Aldoxime dehydratase is a bacterial heme enzyme that converts aldoximes to nitriles. The target was this protein from Pseudomonadota, possibly only one domain of it, and the site was a mostly helical surface bordered by a loop and a strand.

Target sequence: MVRGHDNLTLIRSGQDWVEAGEEERALYFNEMLPPLQDGMDFLRDEGQALGCYSNRFVRNIDLDGNLLDIAYDIGHWRSLDKLERWAESHPTHLRIFTTFFRVIGGLSKLRLYHEVSVSDGSQQLFEYLNCHPQTGMLRDAVP

Starting nanobody (VHH): QVQLQESGGGLVQAGGSLRLSCAASGNIRFIRYMGWYRQAPGKEREFVAAINRAGITDYADSVKGRFTISRDNAKNTVYLQMNSLKPEDTAVYYCASWWPQYWGQGTQVTVSS

This is the structural model for those sequences.
């Protein structure tokens, strides 16, 4: 069991193209998604050094297992400050920013959203079973 | 609520210059990105320039080398310096923010030959 710490930050960033036409879908899949996927893969694989405990990019499915037109990434960060530093200046996020900002003026049905939560350590408890000591929040655990 | 207020539009001769301003007010603590779009009559709105809080900039190819975006953090204001203006730059210029997203009301820029 790992006790949490103050300022633990959860972010969920999503894309919803349920109502998008073919032109907006093409903008999403051909232009927006590649730099987004690269950035999410970077956080998953190398984000620990920047304060990203975990990051997962997922696609929603229905009860029968069919893909829905909704995706999001979800990540836990050591603090809001660490998340903001990555977002403001790291090359992987700058590529996402420049691409998204170029195309969002032409979007009407594609939805983009962000949800950010910061929690007190007293509201957190994490359980790691059979995990490497550097897994997730175990890296910052104190006895 | 955030409000974005543009100013500085007007009529200018080709080859001239204008500076647009966009002042942000209200609950602005969380605004990360600001920029400019423009829309000419009968055309789709297009990206012009953007700047983040760290001062990183990006420009549309059609304005690179002629337009400069900058910010004054103390005044929460973003500027667009437009030099070597062409009739093709005639449009309503909108200030926008991202993360979160807000739009200004627009300011007319008219470039005459």

Binding was never measured, and every structure and outcome here came from structure prediction. Residues are numbered sequentially along each chain, without an antibody numbering scheme. Mutations are always in the nanobody, and each variant was built on and compared with the baseline, the best design up to that point.

## Variant 1: D58N

D58N replaced an acid in CDR2 with its neutral amide. Asp58 had no assignable contacts, because the model could not place the starting nanobody with confidence. The ranking stayed about level and the mutation was dropped. Placement remained uncertain, so little was learned about this charge.

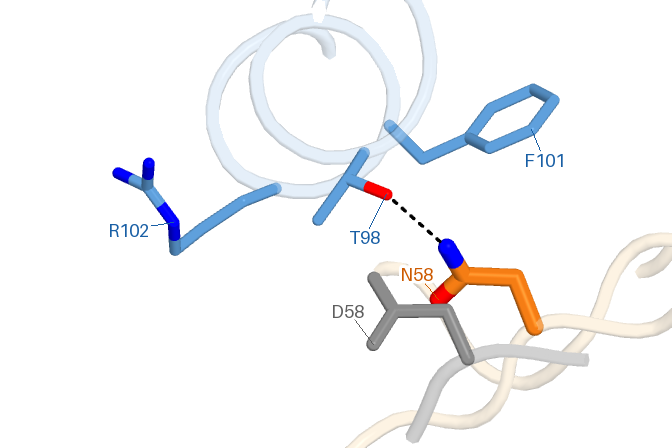
D58N near target Thr98, Phe101 and Arg102, with the old side chain in gray, the new one in orange and target residues in blue. Each close-up shows one of several predicted models, with close polar atoms joined by dashes; the text goes by what most predictions agree on, which may be fewer bonds.

## Variant 2: Y59W

Y59W enlarged the neighboring CDR2 aromatic, which also had no known partner. Predicted affinity was essentially unchanged, and Tyr59 stayed. The larger ring did not settle the nanobody on the target.

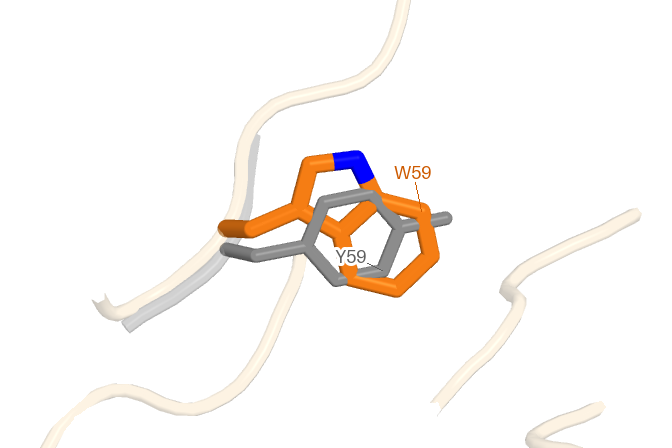
Y59W, with no target residue close enough to be drawn.

## Variant 3: Y33F, N52Y

Y33F removed a hydroxyl in CDR1, and N52Y put a ring in place of a small CDR2 amide. Neither original residue had reliable contacts. The pair ranked worse and was discarded. With the binding mode still undefined, contacts offered no explanation.

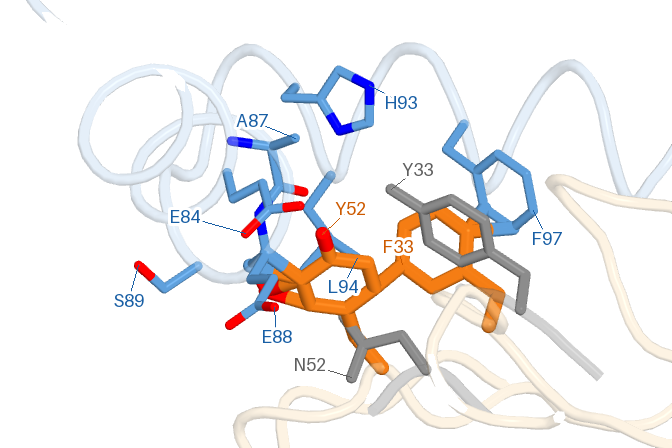
Y33F and N52Y near target Glu84, Ala87, Glu88, Ser89, His93, Leu94 and Phe97.

## Variant 4: R29F, Y33F

Y33F was next paired with R29F, which swapped a CDR1 charge for an aromatic ring, again in the unplaced starting design. Predicted affinity increased, and this became the baseline.

The nanobody now had a defined position. Its Phe29 lay against target Leu80, and its Phe33 against target His93, Phe97 and Phe101. Nonpolar rings plausibly suited these largely hydrophobic partners, though neither mutation was tested alone.

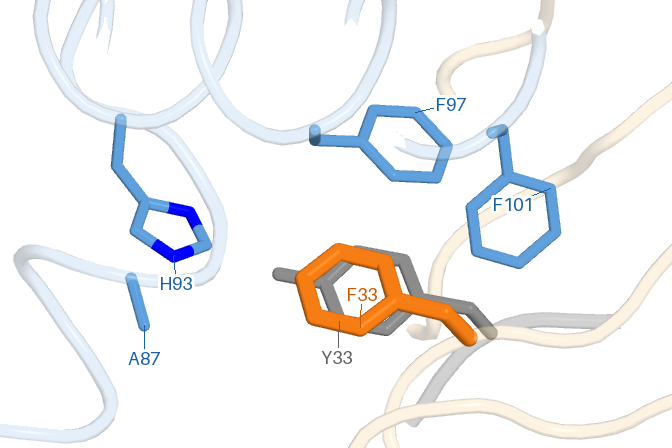
Y33F beside target Ala87, His93, Phe97 and Phe101.

## Variant 5: I28T, W99P

I28T changed a CDR1 residue with no consistent target contact. W99P removed a large CDR3 ring that had touched target Ile11, Ala87, His93 and His114. This variant ranked better, and both mutations were carried forward.

Thr28 made no lasting contact, Pro99 kept only His114, and nanobody Phe33 lost His93. However, nanobody Tyr37 gained hydrogen bonds to the backbone of target Arg102 and Gly105, and nanobody Gln101 gained one to the backbone of Leu107. A less bulky CDR3 may have let the nanobody settle differently.

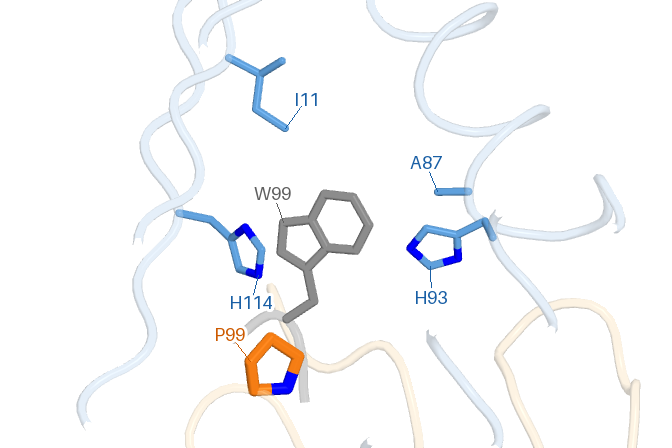
W99P with target Ile11, Ala87, His93 and His114.

## Variant 6: G35E

G35E added an acidic side chain at a CDR1 glycine that had only grazed target Phe101. Predicted affinity decreased sharply, and the baseline stood. The model could no longer place the nanobody reliably. Glutamate probably crowded the target's ring and brought a charge into nonpolar surroundings.

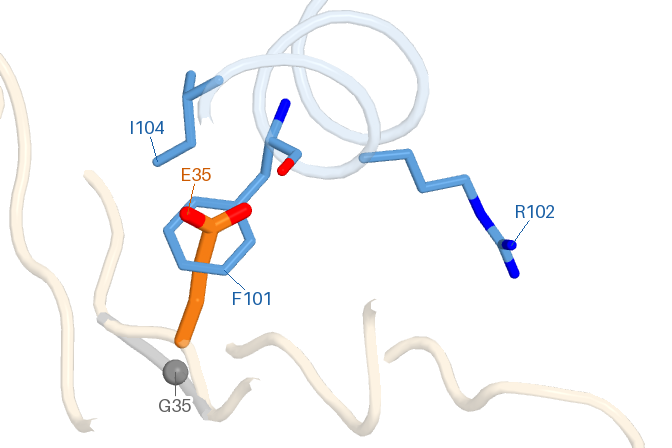
G35E laid onto the baseline's pose, with target Phe101, Arg102 and Ile104.

## Variant 7: F33Y

F33Y restored the hydroxyl to the CDR1 ring resting against target Phe97 and Phe101. The change ranked better and joined the baseline. Tyr33 had the same partners, so the contacts did not account for the gain. The result did suggest that R29F had driven the improvement in variant 4.

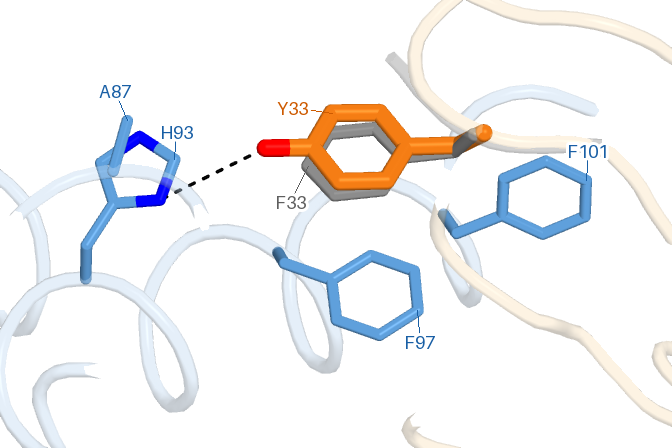
F33Y among target Ala87, His93, Phe97 and Phe101.

## Variant 8: T28I, F30G, P99W

T28I and F30G altered CDR1 residues without persistent contacts, while P99W returned tryptophan where proline had lightly brushed target His114. The combination ranked far worse and was not kept.

Ile28 and Gly30 made no stable contact, and Trp99 met target Ile11 and His114. Nanobody Arg32 reached target Glu84, while Tyr33 touched His93 and hydrogen-bonded to the backbone of Ala87. Against that, nanobody Tyr37 lost its bonds to Arg102 and Gly105, and Asn52 left Phe97. The adjacent Trp98 and Trp99 may have pushed the nanobody toward its earlier seating.

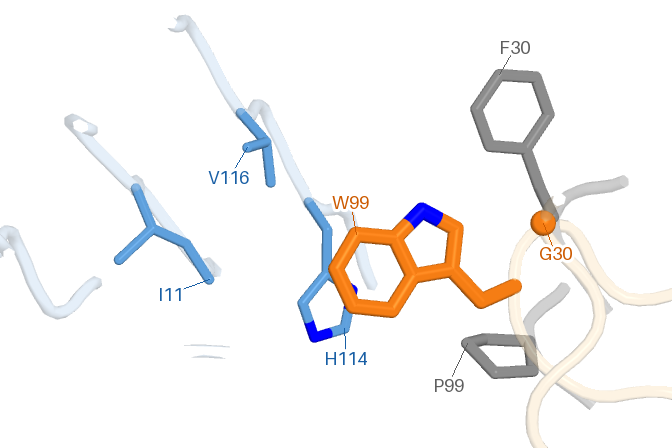
P99W and F30G, with target Ile11, His114 and Val116.

## Variant 9: F30G, W98G, P99W

F30G and P99W were combined this time with W98G. Phe30 had no regular partner and Pro99 only skimmed target His114, whereas CDR3 Trp98 lay against target Phe100, Phe101, Ile104 and Leu112. Predicted affinity increased, and all three mutations entered the baseline.

Gly30 stayed out of the interface, and Gly98 made only slight contact with Phe101. Trp99 now nestled among target Ile96, Phe97, Phe100, Leu112 and His114, and hydrogen-bonded to the histidine. Nanobody Arg32 gained a salt bridge to Glu88, Tyr33 reached His93 and Ala96 met Phe101, although nanobody Gln101 lost its bond to Leu107.

Removing Trp98 probably freed the hydrophobic pocket for Trp99. Variant 8 also differed at position 28, however, so the comparison did not isolate W98G.

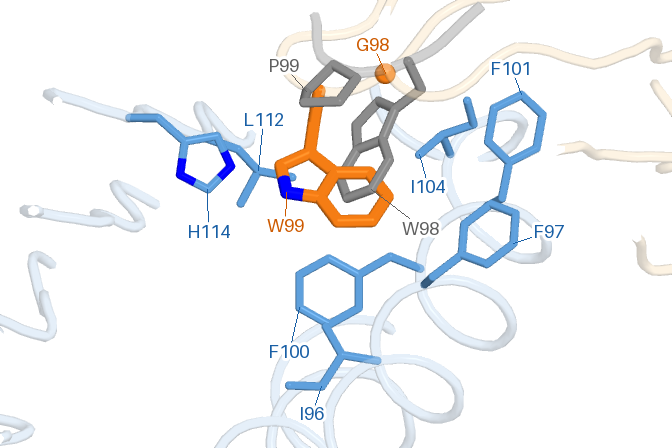
P99W and W98G with target Ile96, Phe97, Phe100, Phe101, Ile104, Leu112 and His114.

## Variant 10: I51L

I51L moved a methyl branch in a CDR2 residue that was in marginal contact with target Phe97. It ranked far worse, and Ile51 was retained. Leu51 made the same faint contact, but the hydrogen bond from nanobody Trp99 to target His114 disappeared. The contacts did not explain this indirect effect, though altered packing within the nanobody was one possibility.

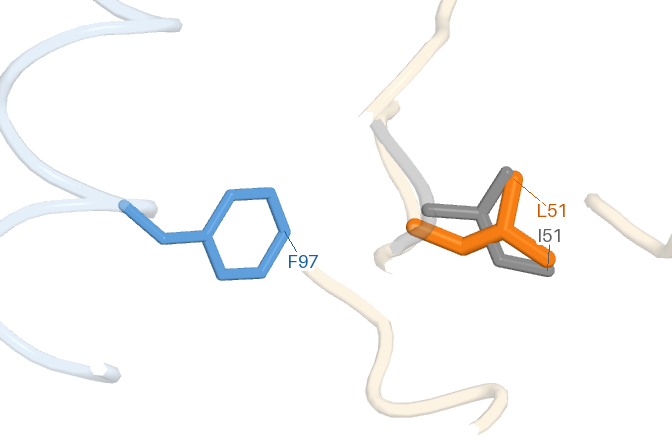
I51L beside target Phe97.

## Variant 11: R32N, Y33K, I56M

R32N removed the CDR1 arginine that formed salt bridges with target Glu84 and Glu88. Y33K replaced the ring touching His93, Phe97 and Phe101, and I56M changed a CDR2 residue next to Leu94. Together they brought a large decrease in predicted affinity, and none was kept.

Asn32 only brushed Ala87 and Glu88, Lys33 kept the phenylalanines but lost His93, and Met56 still met Leu94. Nanobody Phe29 gained target Leu83 and Glu84, while Asp58 lost Thr98 and Ala96 lost Phe101. The missing salt bridges and a charge beside aromatic rings were both likely costs.

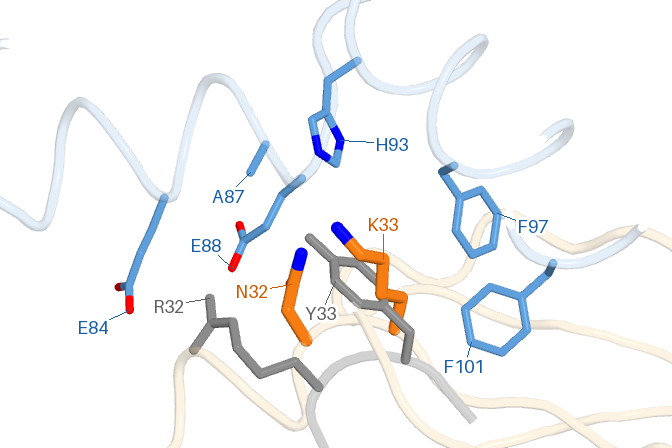
Y33K and R32N with target Glu84, Ala87, Glu88, His93, Phe97 and Phe101.

## Variant 12: F29R, D58N, W99P

F29R replaced a ring that by now touched target His114. D58N neutralized an aspartate that contacted Thr98 and paired with Arg102, and W99P removed the tryptophan from its pocket. The variant ranked far worse and was set aside.

No dependable binding mode remained. Proline had been acceptable in variant 5, but with Trp98 gone it probably left the pocket empty. The other two mutations could also have contributed.

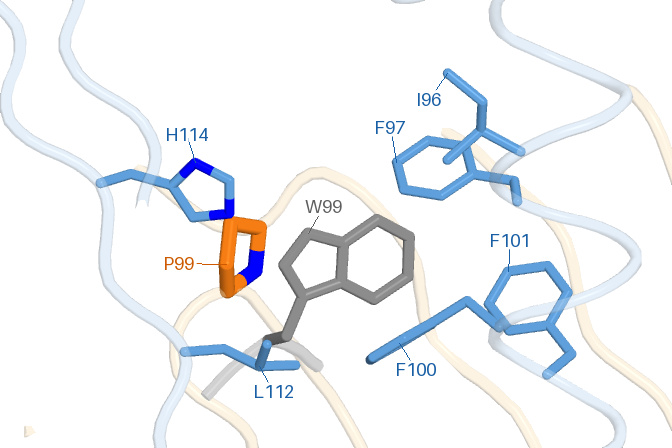
W99P with target Ile96, Phe97, Phe100, Phe101, Leu112 and His114.

## Variant 13: A96L

A96L enlarged a CDR3 residue lying against target Phe101. Predicted affinity decreased, so alanine stayed. Leu96 still touched Phe101, but nanobody Arg32 lost its salt bridge to Glu88 and Trp103 lost contact with Ile104. The extra bulk may have wedged the surfaces apart.

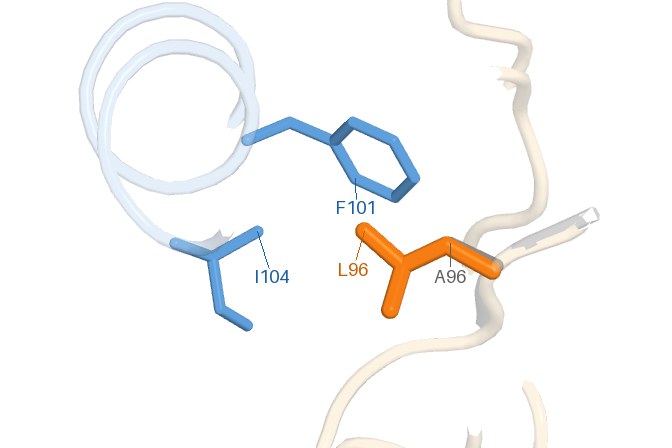
A96L next to target Phe101 and Ile104.

## Variant 14: G35A, R53D

G35A added a methyl group at the glycine grazing target Phe101, and R53D reversed a CDR2 charge in slight contact with target Glu88. The pair ranked far worse, leaving the baseline in place. The nanobody's position became uncertain. Crowding at position 35, repulsion between Asp53 and Glu88, or both could have been responsible.

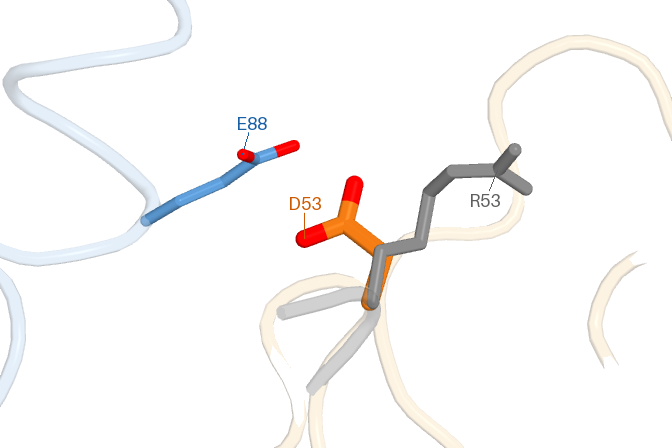
R53D laid onto the baseline's pose, near target Glu88.

## Variant 15: Y33M, G35P, S97Y

Y33M removed the ring contacting target His93, Phe97 and Phe101. G35P replaced the glycine near Phe101, and S97Y enlarged a CDR3 serine that lightly touched Phe101 and Ile104. Predicted affinity decreased steeply, and the mutations were discarded.

The model again found no convincing placement. All three changes lay around target Phe101 and may have spoiled the fit there, but their effects could not be separated.

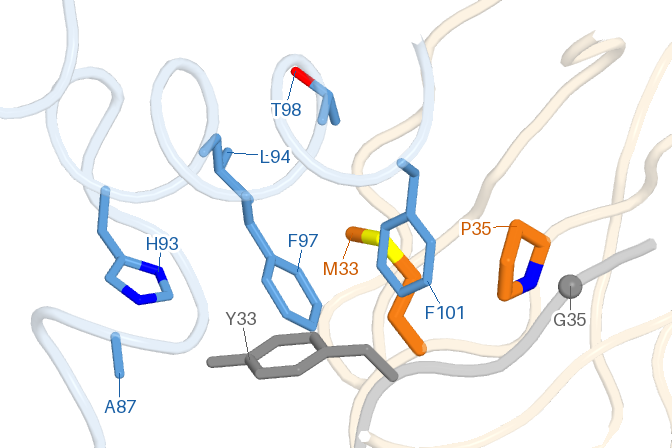
Y33M and G35P with target Ala87, His93, Leu94, Phe97, Thr98 and Phe101.

## Final design and site preferences

Variant 9 was the best design overall. It differed from the start by I28T, R29F, F30G and W98G, ranked far better, and had a confidently predicted interface.

Final sequence: QVQLQESGGGLVQAGGSLRLSCAASGNTFGIRYMGWYRQAPGKEREFVAAINRAGITDYADSVKGRFTISRDNAKNTVYLQMNSLKPEDTAVYYCASGWPQYWGQGTQVTVSS

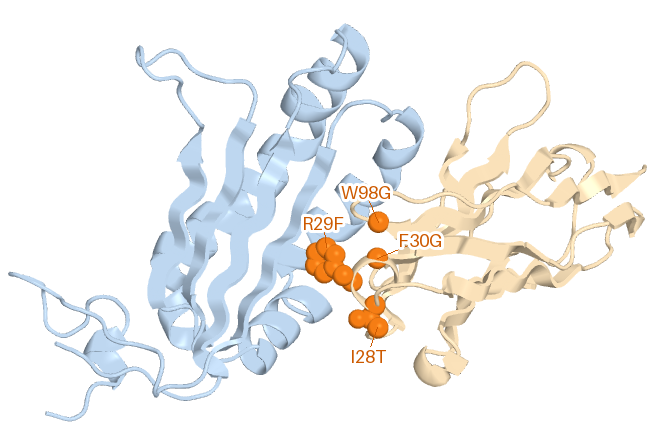
The final complex, with the target in pale blue, the nanobody in pale orange and side chains that differ from the start as orange spheres.

The predictions favored aromatic cover for the target's hydrophobic face. Nanobody Trp99, with glycine beside it at 98, filled the pocket between target Ile96, Phe97, Phe100, Leu112 and His114, and Phe29 also touched His114. Tyrosine was preferred to phenylalanine at 33, against target His93, Phe97 and Phe101. Framework Tyr37, Phe47 and Trp103, never mutated, covered the target from Phe101 to Gly105, with Tyr37 bonding to its backbone.

At the edges, the favored design paired opposite charges: nanobody Arg32 with target Glu84 and Glu88, and Asp58 with Arg102. These pairs were disrupted only alongside other mutations, so their individual worth remained uncertain.

Near target Phe101, the predictions favored small residues, glycine at 35 and alanine at 96, and they preferred isoleucine to leucine at 51. They argued against added bulk or charge beside Phe101 and, more tentatively, against an acid near Glu88 or tryptophans at both 98 and 99.